The target is YvoA, a bacterial helix-turn-helix transcriptional repressor. The site is a patch of helices and adjoining loops, where hydrophobic side chains lie beside polar ones.

Target sequence, possibly a single domain: MKARYKGIVDQFAEAIRNGEIAPGTRLPTHRHLSAQEHISLATATRVYSELEAMGLVSGETGRGTFVRERSLPAGHGVDQQTVATDVLDPEF

Starting nanobody: QVQLVETGGGLVQPGGSLRLSCTASGFIIIFQAVNWVRQAPGKGLEWLSGIKGIGGNTYYADSVKGRFTISRDNAKNTLYLQMNSLQPDDTAVYFCAKADIYDDDGFSIEDLDIWGQGTQVTVSS

A model of the two together, with the target as the first chain:
């Protein structure tokens, strides 16, 4: 359960950051997520709360949960992409 | 408006391969249980494979396990079925379909609420 909760948060965050889930997308309801991922409603709520705390989603009671507009900080590129290389990866 | 459109069917010889595609519009496949189902001439519907969950967990009917591979490209909102080692009794119309997740795990034919038009696969020697 704990490993599954953390795994779901990580998968969601990765999907948002890599563009598989676009900014402005309405996420499924907590009940839908609960059924989809085979987790409790309480766990589904916690997943969305964690994503909101990470700044990835915005929730509003009665309207749903939405992926926030991507304004990833320029500091996210503090790794090699902004300093040493402008190419994310060579095509290996 | 929710729609699924299959492509990639055709005529192949026994032992051959085909890759089917299914493009979804009106919903986002990463949040749904999406499936491949087939109907052979004069026969009922047979569930083949499904994929669901953010991580993309895959499931297969025993009849196709090892020969067919389901996958999806979430950014393109597209579902795929790679079919290998095709035999004449794989001849069928192949449908992609999605489930209403309110009801169960999303892989029961009775729960599939949106269907594509189907694409014909013919395996003939």
């Amino acid at each position: 359960m704990k490993a599954r909760y953390k795994g779901i948060v990580d998968q969601f965050a990765e999907a948002i950051r890599n563009g598989e889930i676009a900014p402005g997308t309405r996420l499924p309801t907590h009940r839908h997520l609960s059924a989809q991922e085979h987790i409790s409603l309480a766990t589904a709520t916690r997943v969305y709360s964690e994503l909101e705390a990470m700044g990835l989603v915005s929730g509003e009671t009665g309207r749903g949960t939405f992926v926030r507009e991507r304004s990833l900080p320029a500091g996210h590129g503090v790794d090699q992409q902004t300093v040493a290389t402008d190419v994310l990866d060579p095509e290996f | 408006q929710v729609q699924l459109v299959e492509t990639g069917g055709g005529l192949v010889q026994p032992g051959g391969s085909l890759r089917l595609s299914c493009t979804a519009s009106g919903f986002i496949i990463i949040f749904q249980a999406v499936n491949w189902v087939r109907q052979a001439p004069g026969k009922g519907l047979e569930w083949l494979s499904g994929i669901k969950g953010i991580g993309g967990n895959t499931y297969y009917a025993d009849s196709v396990k090892g020969r067919f591979t389901i996958s999806r490209d979430n950014a393109k909102n597209t579902l795929y079925l790679q079919m290998n080692s095709l035999q004449p009794d794989d001849t069928a119309v192949y449908f992609c379909a999605k489930a209403d997740i309110y009801d169960d795990d999303g892989f029961s034919i009775e729960d599939l609420d949106i269907w594509g038009q189907g694409t014909q696969v013919t395996v003939s020697s």

All structures and outcomes here come from computation, and none has been measured. Residues are numbered sequentially along each chain, not by an antibody scheme.

Initially, the binder's CDR1 loop sets F31 against target F12, I21, L27 and P28, while CDR2 sets I54 against target Q11 and F12. In CDR3, Y102 meets target R31, and framework N74 hydrogen-bonds to target E20.

## Step 1: I28L, I30P, G53A, G55A

This variant's predicted affinity is far lower than the starting design's. Before the swaps, I28 and I30 rest on target T25 and I21, and both CDR2 glycines graze the surface. Afterward, the binder has no reliable placement. Adding proline and removing glycines may restrict the loops, but no swap can be singled out.

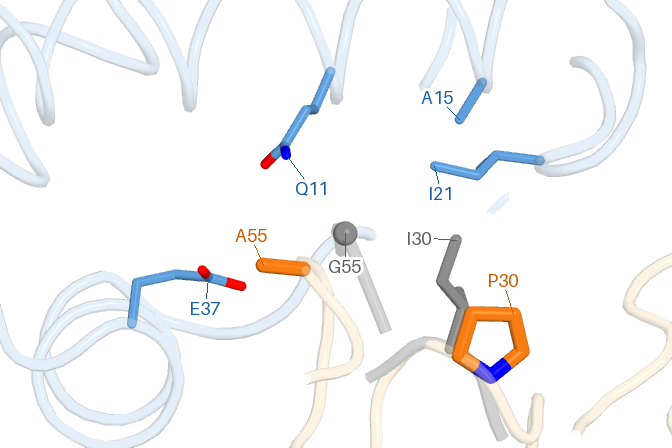
G55A and I30P overlaid on the earlier pose near target Q11 and I21, with old side chains gray, new ones orange and target residues blue. The close-ups each come from a single predicted structure, whose polar contacts are dashed; the text counts only contacts that most of the models share.

## Step 2: I101P

The model says I101P leaves the interface about as strong as before. In CDR3, isoleucine skims target H32 and A35, whereas proline's compact ring sits against H32. The closer contact brings no clear benefit, so I101 stays.

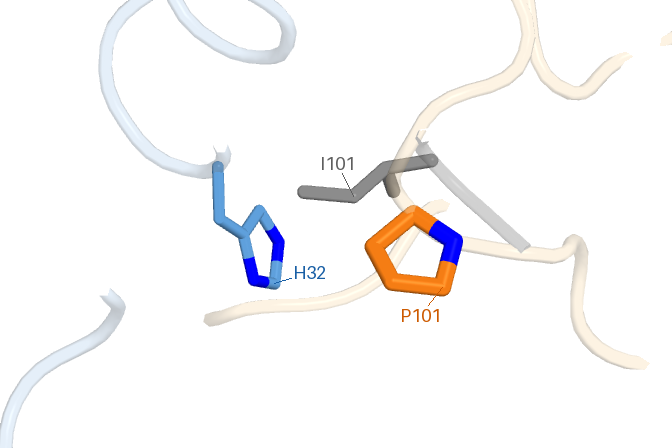
I101P beside target H32.

## Step 3: K52Y

With K52Y, the binder is expected to grip about as tightly as before. This CDR2 position loses its hydrogen bond to target H38, and tyrosine finds no lasting partner. New contacts may compensate: binder D104 bonds to H38, the I30 backbone bonds to target Q36, and I101 settles on target A35. K52 stays.

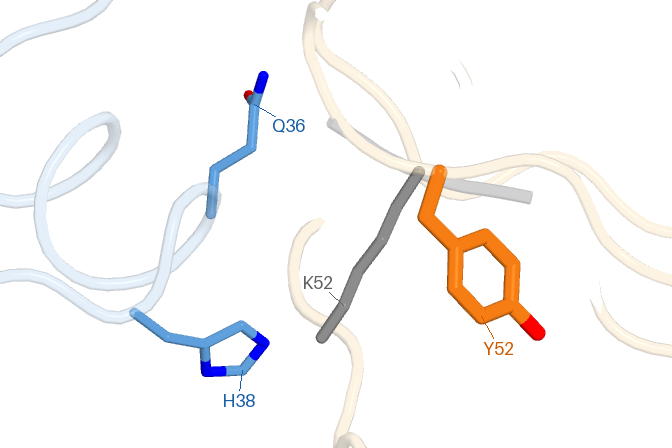
K52Y near target Q36 and H38.

## Step 4: I30Y, F31I, K52L, G55N

Computed affinity falls far below that of the best design so far, and no dependable pose emerges. F31I removes the ring lying among target F12, I21, L27 and P28, while K52L removes the amine that bonds to target H38. Either loss could matter, as could the accompanying swaps.

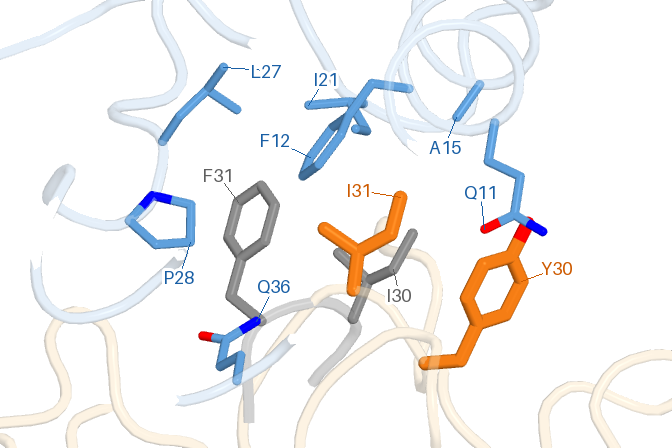
F31I and I30Y near target F12, I21, L27 and P28.

## Step 5: I30Y, F31I, I101L, Y102N

According to the model, these swaps greatly weaken the interface, leaving the pose uncertain. Binder K52 is intact this time, but Y102 gives up the ring resting on target R31. The CDR1 pair shared with step 4 is a plausible cause, though it is not isolated.

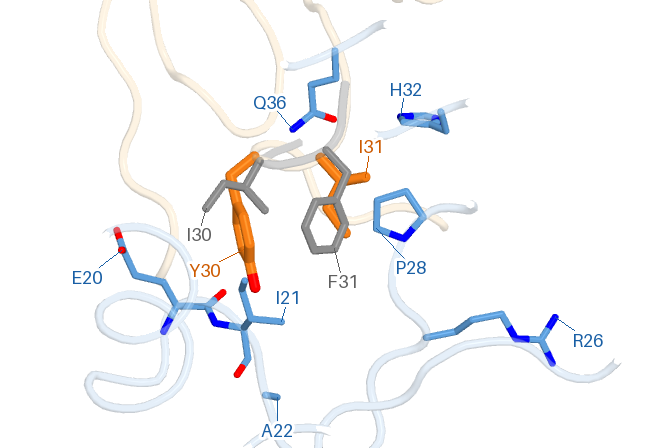
F31I and I30Y overlaid on the earlier pose near target I21, P28 and H32.

## Step 6: F31Y, K52E, G53L, Y102I

Once these swaps are made, the predicted grip is far looser. With no trustworthy pose, chemistry offers only suggestions. F31Y brings a hydroxyl to the hydrophobic patch around target F12, while K52E adds negative charge and G53L adds bulk near target E37.

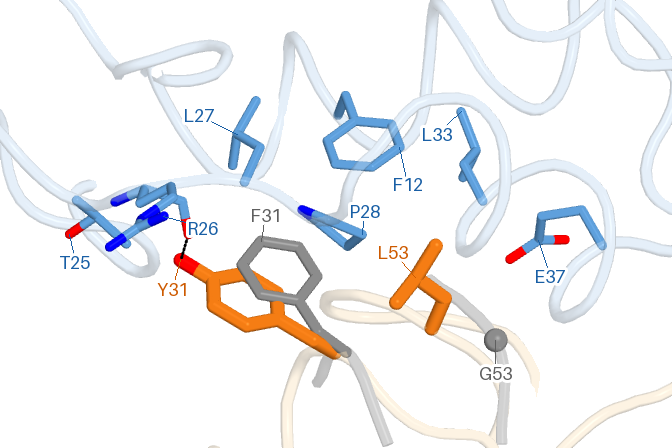
F31Y and G53L near target F12, L27, P28 and E37.

## Step 7: I54N

Predicted affinity is far lower with I54N alone. Isoleucine lies against target Q11 and F12, with its backbone bonded to target E37. Asparagine is similar in size but polar, and the variant cannot be placed with confidence. This suggests that the interface depends on hydrophobic packing here.

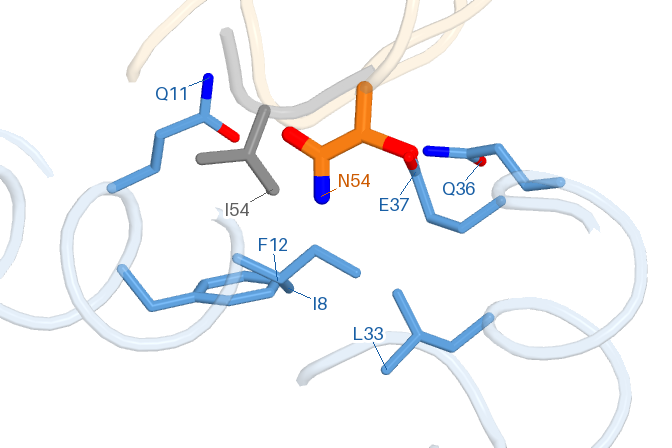
I54N near target Q11, F12 and E37.

## Step 8: I30L, I54N, D105T

The model finds a much weaker interface and no settled pose. I30L is a conservative swap beside target I21, and binder D105 has no stable contact to lose. Given step 7, I54N could account for the whole decline.

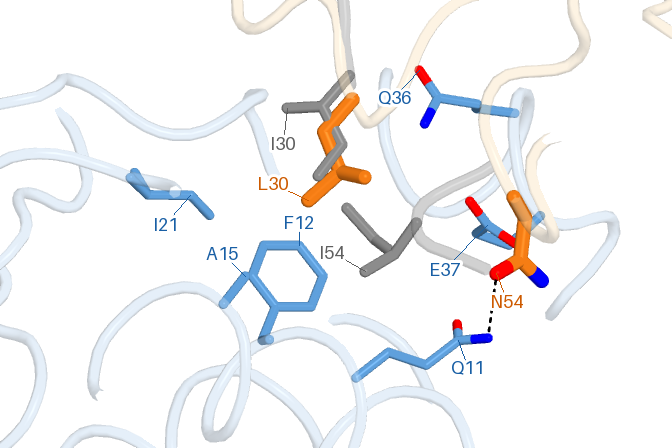
I54N and I30L near target Q11, F12 and I21.

## Step 9: I28L

With I28L, the binder is expected to grip more tightly, making this the best design so far. Leucine, which branches farther from the backbone, only brushes target T25, where isoleucine sat closely. The binder's I30 backbone gains a hydrogen bond to target Q36, so CDR1 may be seated better. That bond also appears in step 3 without a net gain, leaving the explanation tentative.

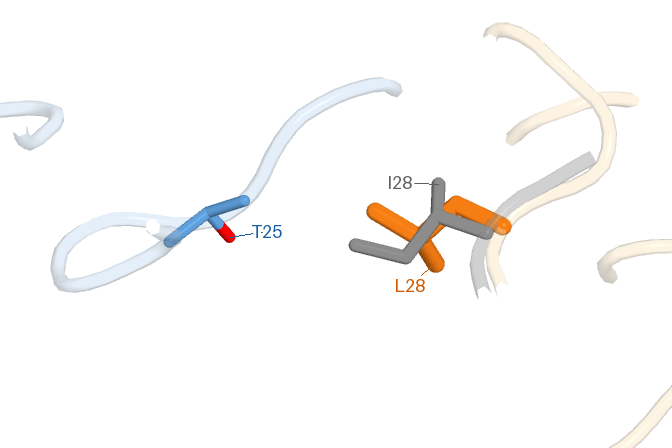
I28L beside target T25.

## Step 10: I30F, I54V, G55K, Y102G

Modelled affinity is far below that of the I28L design, and the pose is unresolved. Valine shortens the side chain against target Q11, F12 and E37, and glycine removes the ring now resting on target H32. Extra bulk at binder positions 30 and 55 may also contribute.

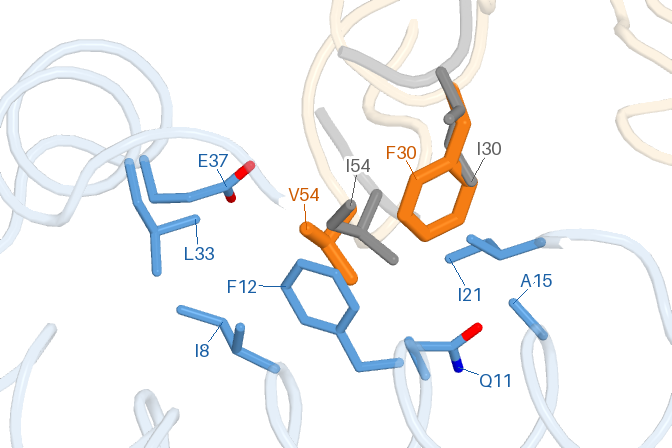
I54V and I30F near target Q11, F12 and I21.

## Step 11: I30S, F31H, I54N

The model says this trio sharply weakens the interface, and it offers no convincing pose. All three swaps put polar groups where hydrophobic ones covered target I21 or F12. Since I54N is damaging alone, the effect of the other two is unknown.

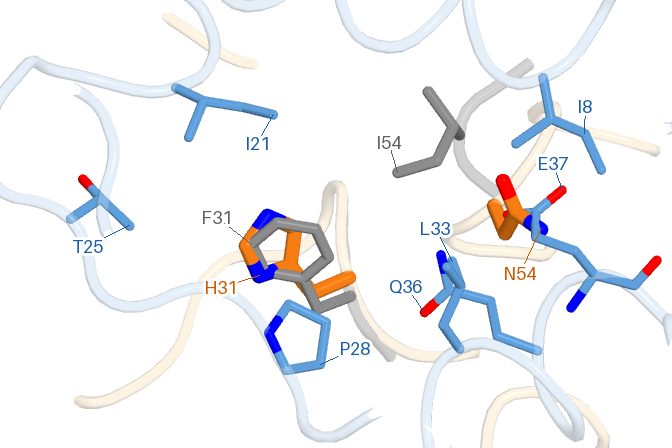
F31H and I54N overlaid on the earlier pose near target I21, P28 and E37.

## Step 12: L28Y, I54Y, G55D, D104N

After these swaps, the binder is predicted to hold far more loosely, with no clear placement. Binder L28, G55 and D104 make only glancing contacts beforehand, so suspicion falls on I54Y, whose ring may crowd target Q11 and F12. The new aspartate could also repel target E37.

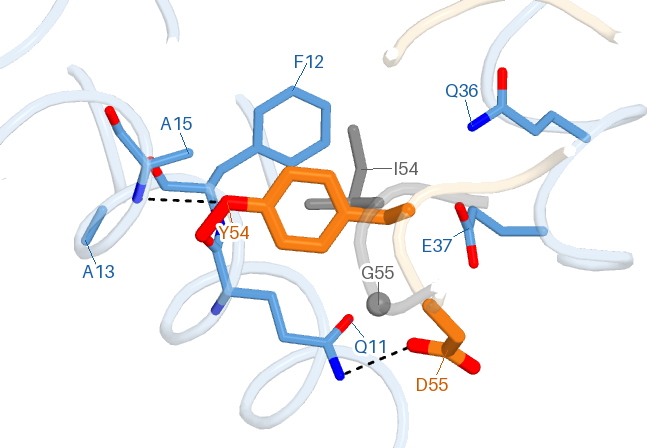
I54Y and G55D near target Q11, F12 and E37.

## Step 13: L28T, F31V, I54N, I101N

Computed affinity is far lower than for the best design so far, and the new contacts cannot be read reliably. Besides carrying I54N, the variant loses the F31 ring and turns I101 polar where it lies against target H32 and Q36. Their separate costs remain unknown.

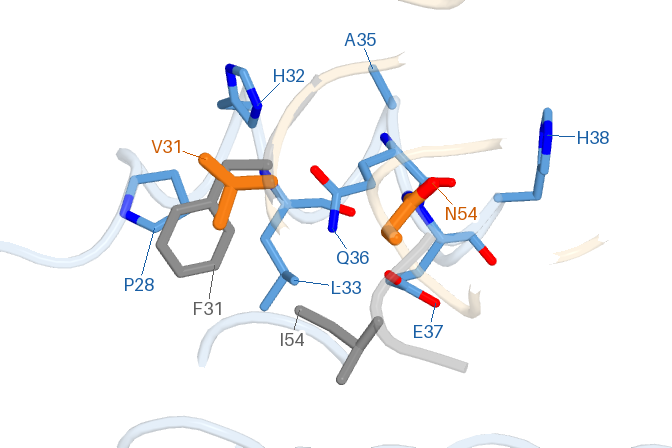
F31V and I54N overlaid on the earlier pose near target P28, H32 and E37.

## Step 14: Q32E, G55L, D100N, I101P

The model says these swaps strengthen the interface, and all four are carried forward. In CDR1, glutamate turns a faint contact with target H32 into a hydrogen bond, a natural pairing of carboxylate and histidine. In CDR2, glycine merely grazed target Q11, but leucine covers target G7 and I8. Binder I54 also reaches target I8, and K52 leans on target Q36, although I30 loses its backbone bond.

Binder N100 has no steady contact, and P101 keeps isoleucine's partners, target H32 and Q36. Binder E32 and L55 therefore look the likeliest contributors, but neither is tested alone.

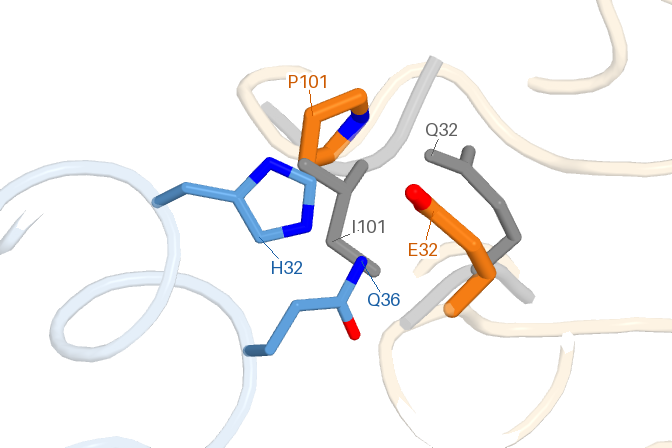
I101P and Q32E beside target H32 and Q36.

## Step 15: A33D, L55P, Y102V

With these swaps, the expected grip is far looser than in step 14, and the pose becomes uncertain. Proline removes leucine's reach toward target G7 and I8 and may distort CDR2. Valine replaces the ring on target R31 and A35, while A33D adds charge near target Q36. Any of these could be responsible.

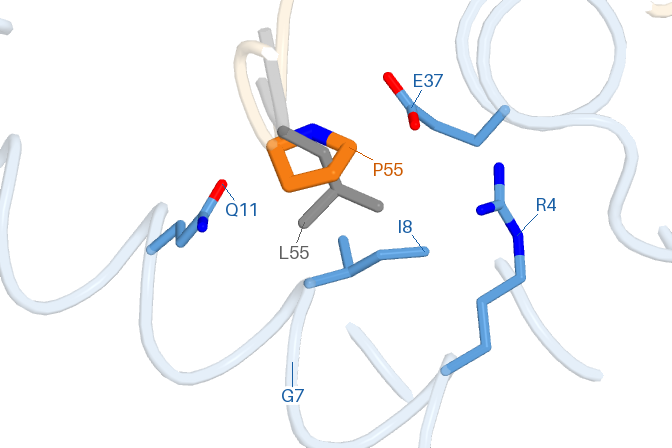
L55P near target G7, I8 and Q11.

## Step 16: N57S, D103K, D104G

Predicted affinity is higher, and this becomes the best design so far. In CDR2, N57 only brushed target R4, and none of the three new residues holds a steady contact. Elsewhere, the binder's F31 backbone gains a bond to target Q36 and L55 reaches target Q11, while I54 loses its packing against target E37. Altered CDR3 charge or flexibility might help, but contacts at the swapped positions do not explain the gain.

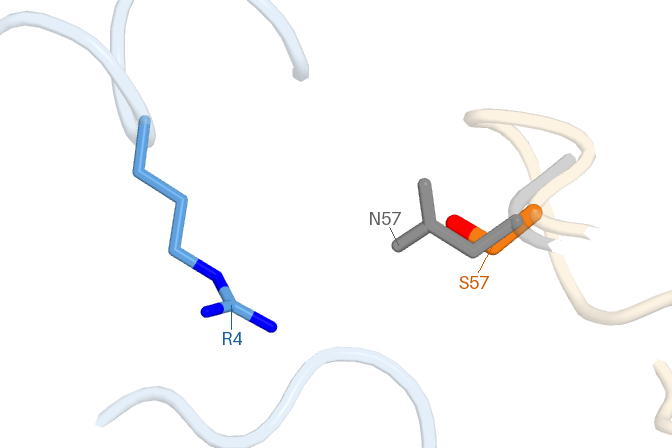
N57S near target R4.

## Step 17: E32L, P101S, Y102E

The model reports a much weaker interface, so these swaps are dropped. Leucine cannot make glutamate's hydrogen bonds to target H32 and Q36. Binder S101 and E102 only skim the helix where proline and tyrosine together covered target R31, H32, A35 and Q36. Although I54 regains packing on target E37, the bonds from F31 to target Q36 and from N74 to target E20 vanish, suggesting a wider loosening.

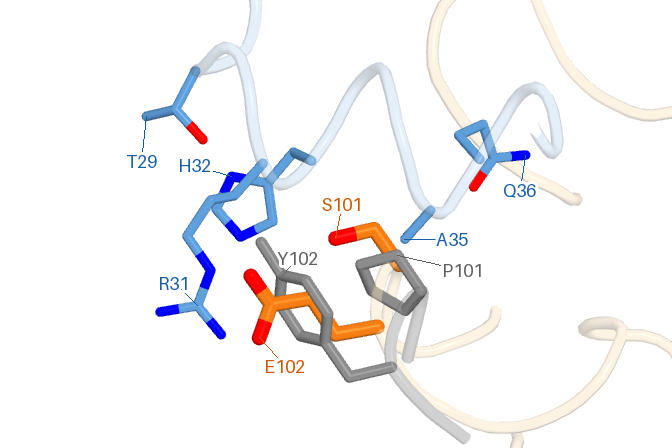
P101S and Y102E near target R31, H32, A35 and Q36.

## What this target wants

The best design overall comes from step 16 and is predicted to bind far better than the start. It carries I28L, Q32E, G55L, N57S, D100N, I101P, D103K and D104G.

Final sequence: QVQLVETGGGLVQPGGSLRLSCTASGFLIIFEAVNWVRQAPGKGLEWLSGIKGILGSTYYADSVKGRFTISRDNAKNTLYLQMNSLQPDDTAVYFCAKANPYKGDGFSIEDLDIWGQGTQVTVSS

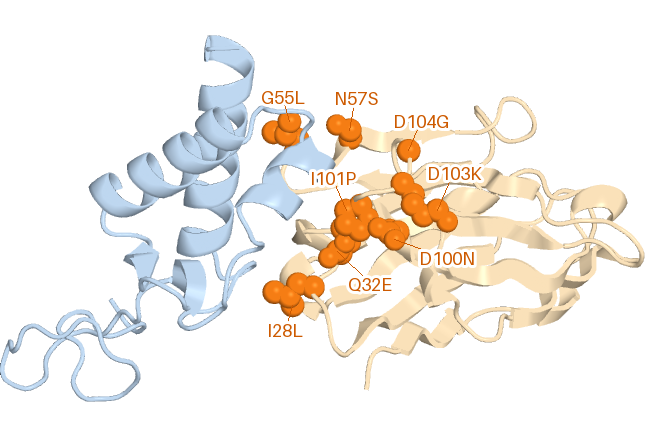
The final complex, with the target pale blue, the binder pale orange and side chains that differ from the start as orange spheres.

The predictions favor hydrophobic cover for target I8, F12, I21, L27 and P28, supplied by an aromatic F31 and aliphatic I30, I54 and L55. At the edge, they prefer leucine to isoleucine at binder position 28. Along the target helix from R31 to Q36, they favor a hydrogen-bond acceptor, binder E32, alongside the rings of P101 and Y102. Binder N74 and K52 add bonds to target E20 and H38, respectively, though position 52 tolerates tyrosine.

The clearest thing to avoid is polar asparagine at binder position 54. The predictions also disfavor replacing binder I30, F31, G53 or Y102, but that evidence comes entirely from combined swaps and is less certain for any one position.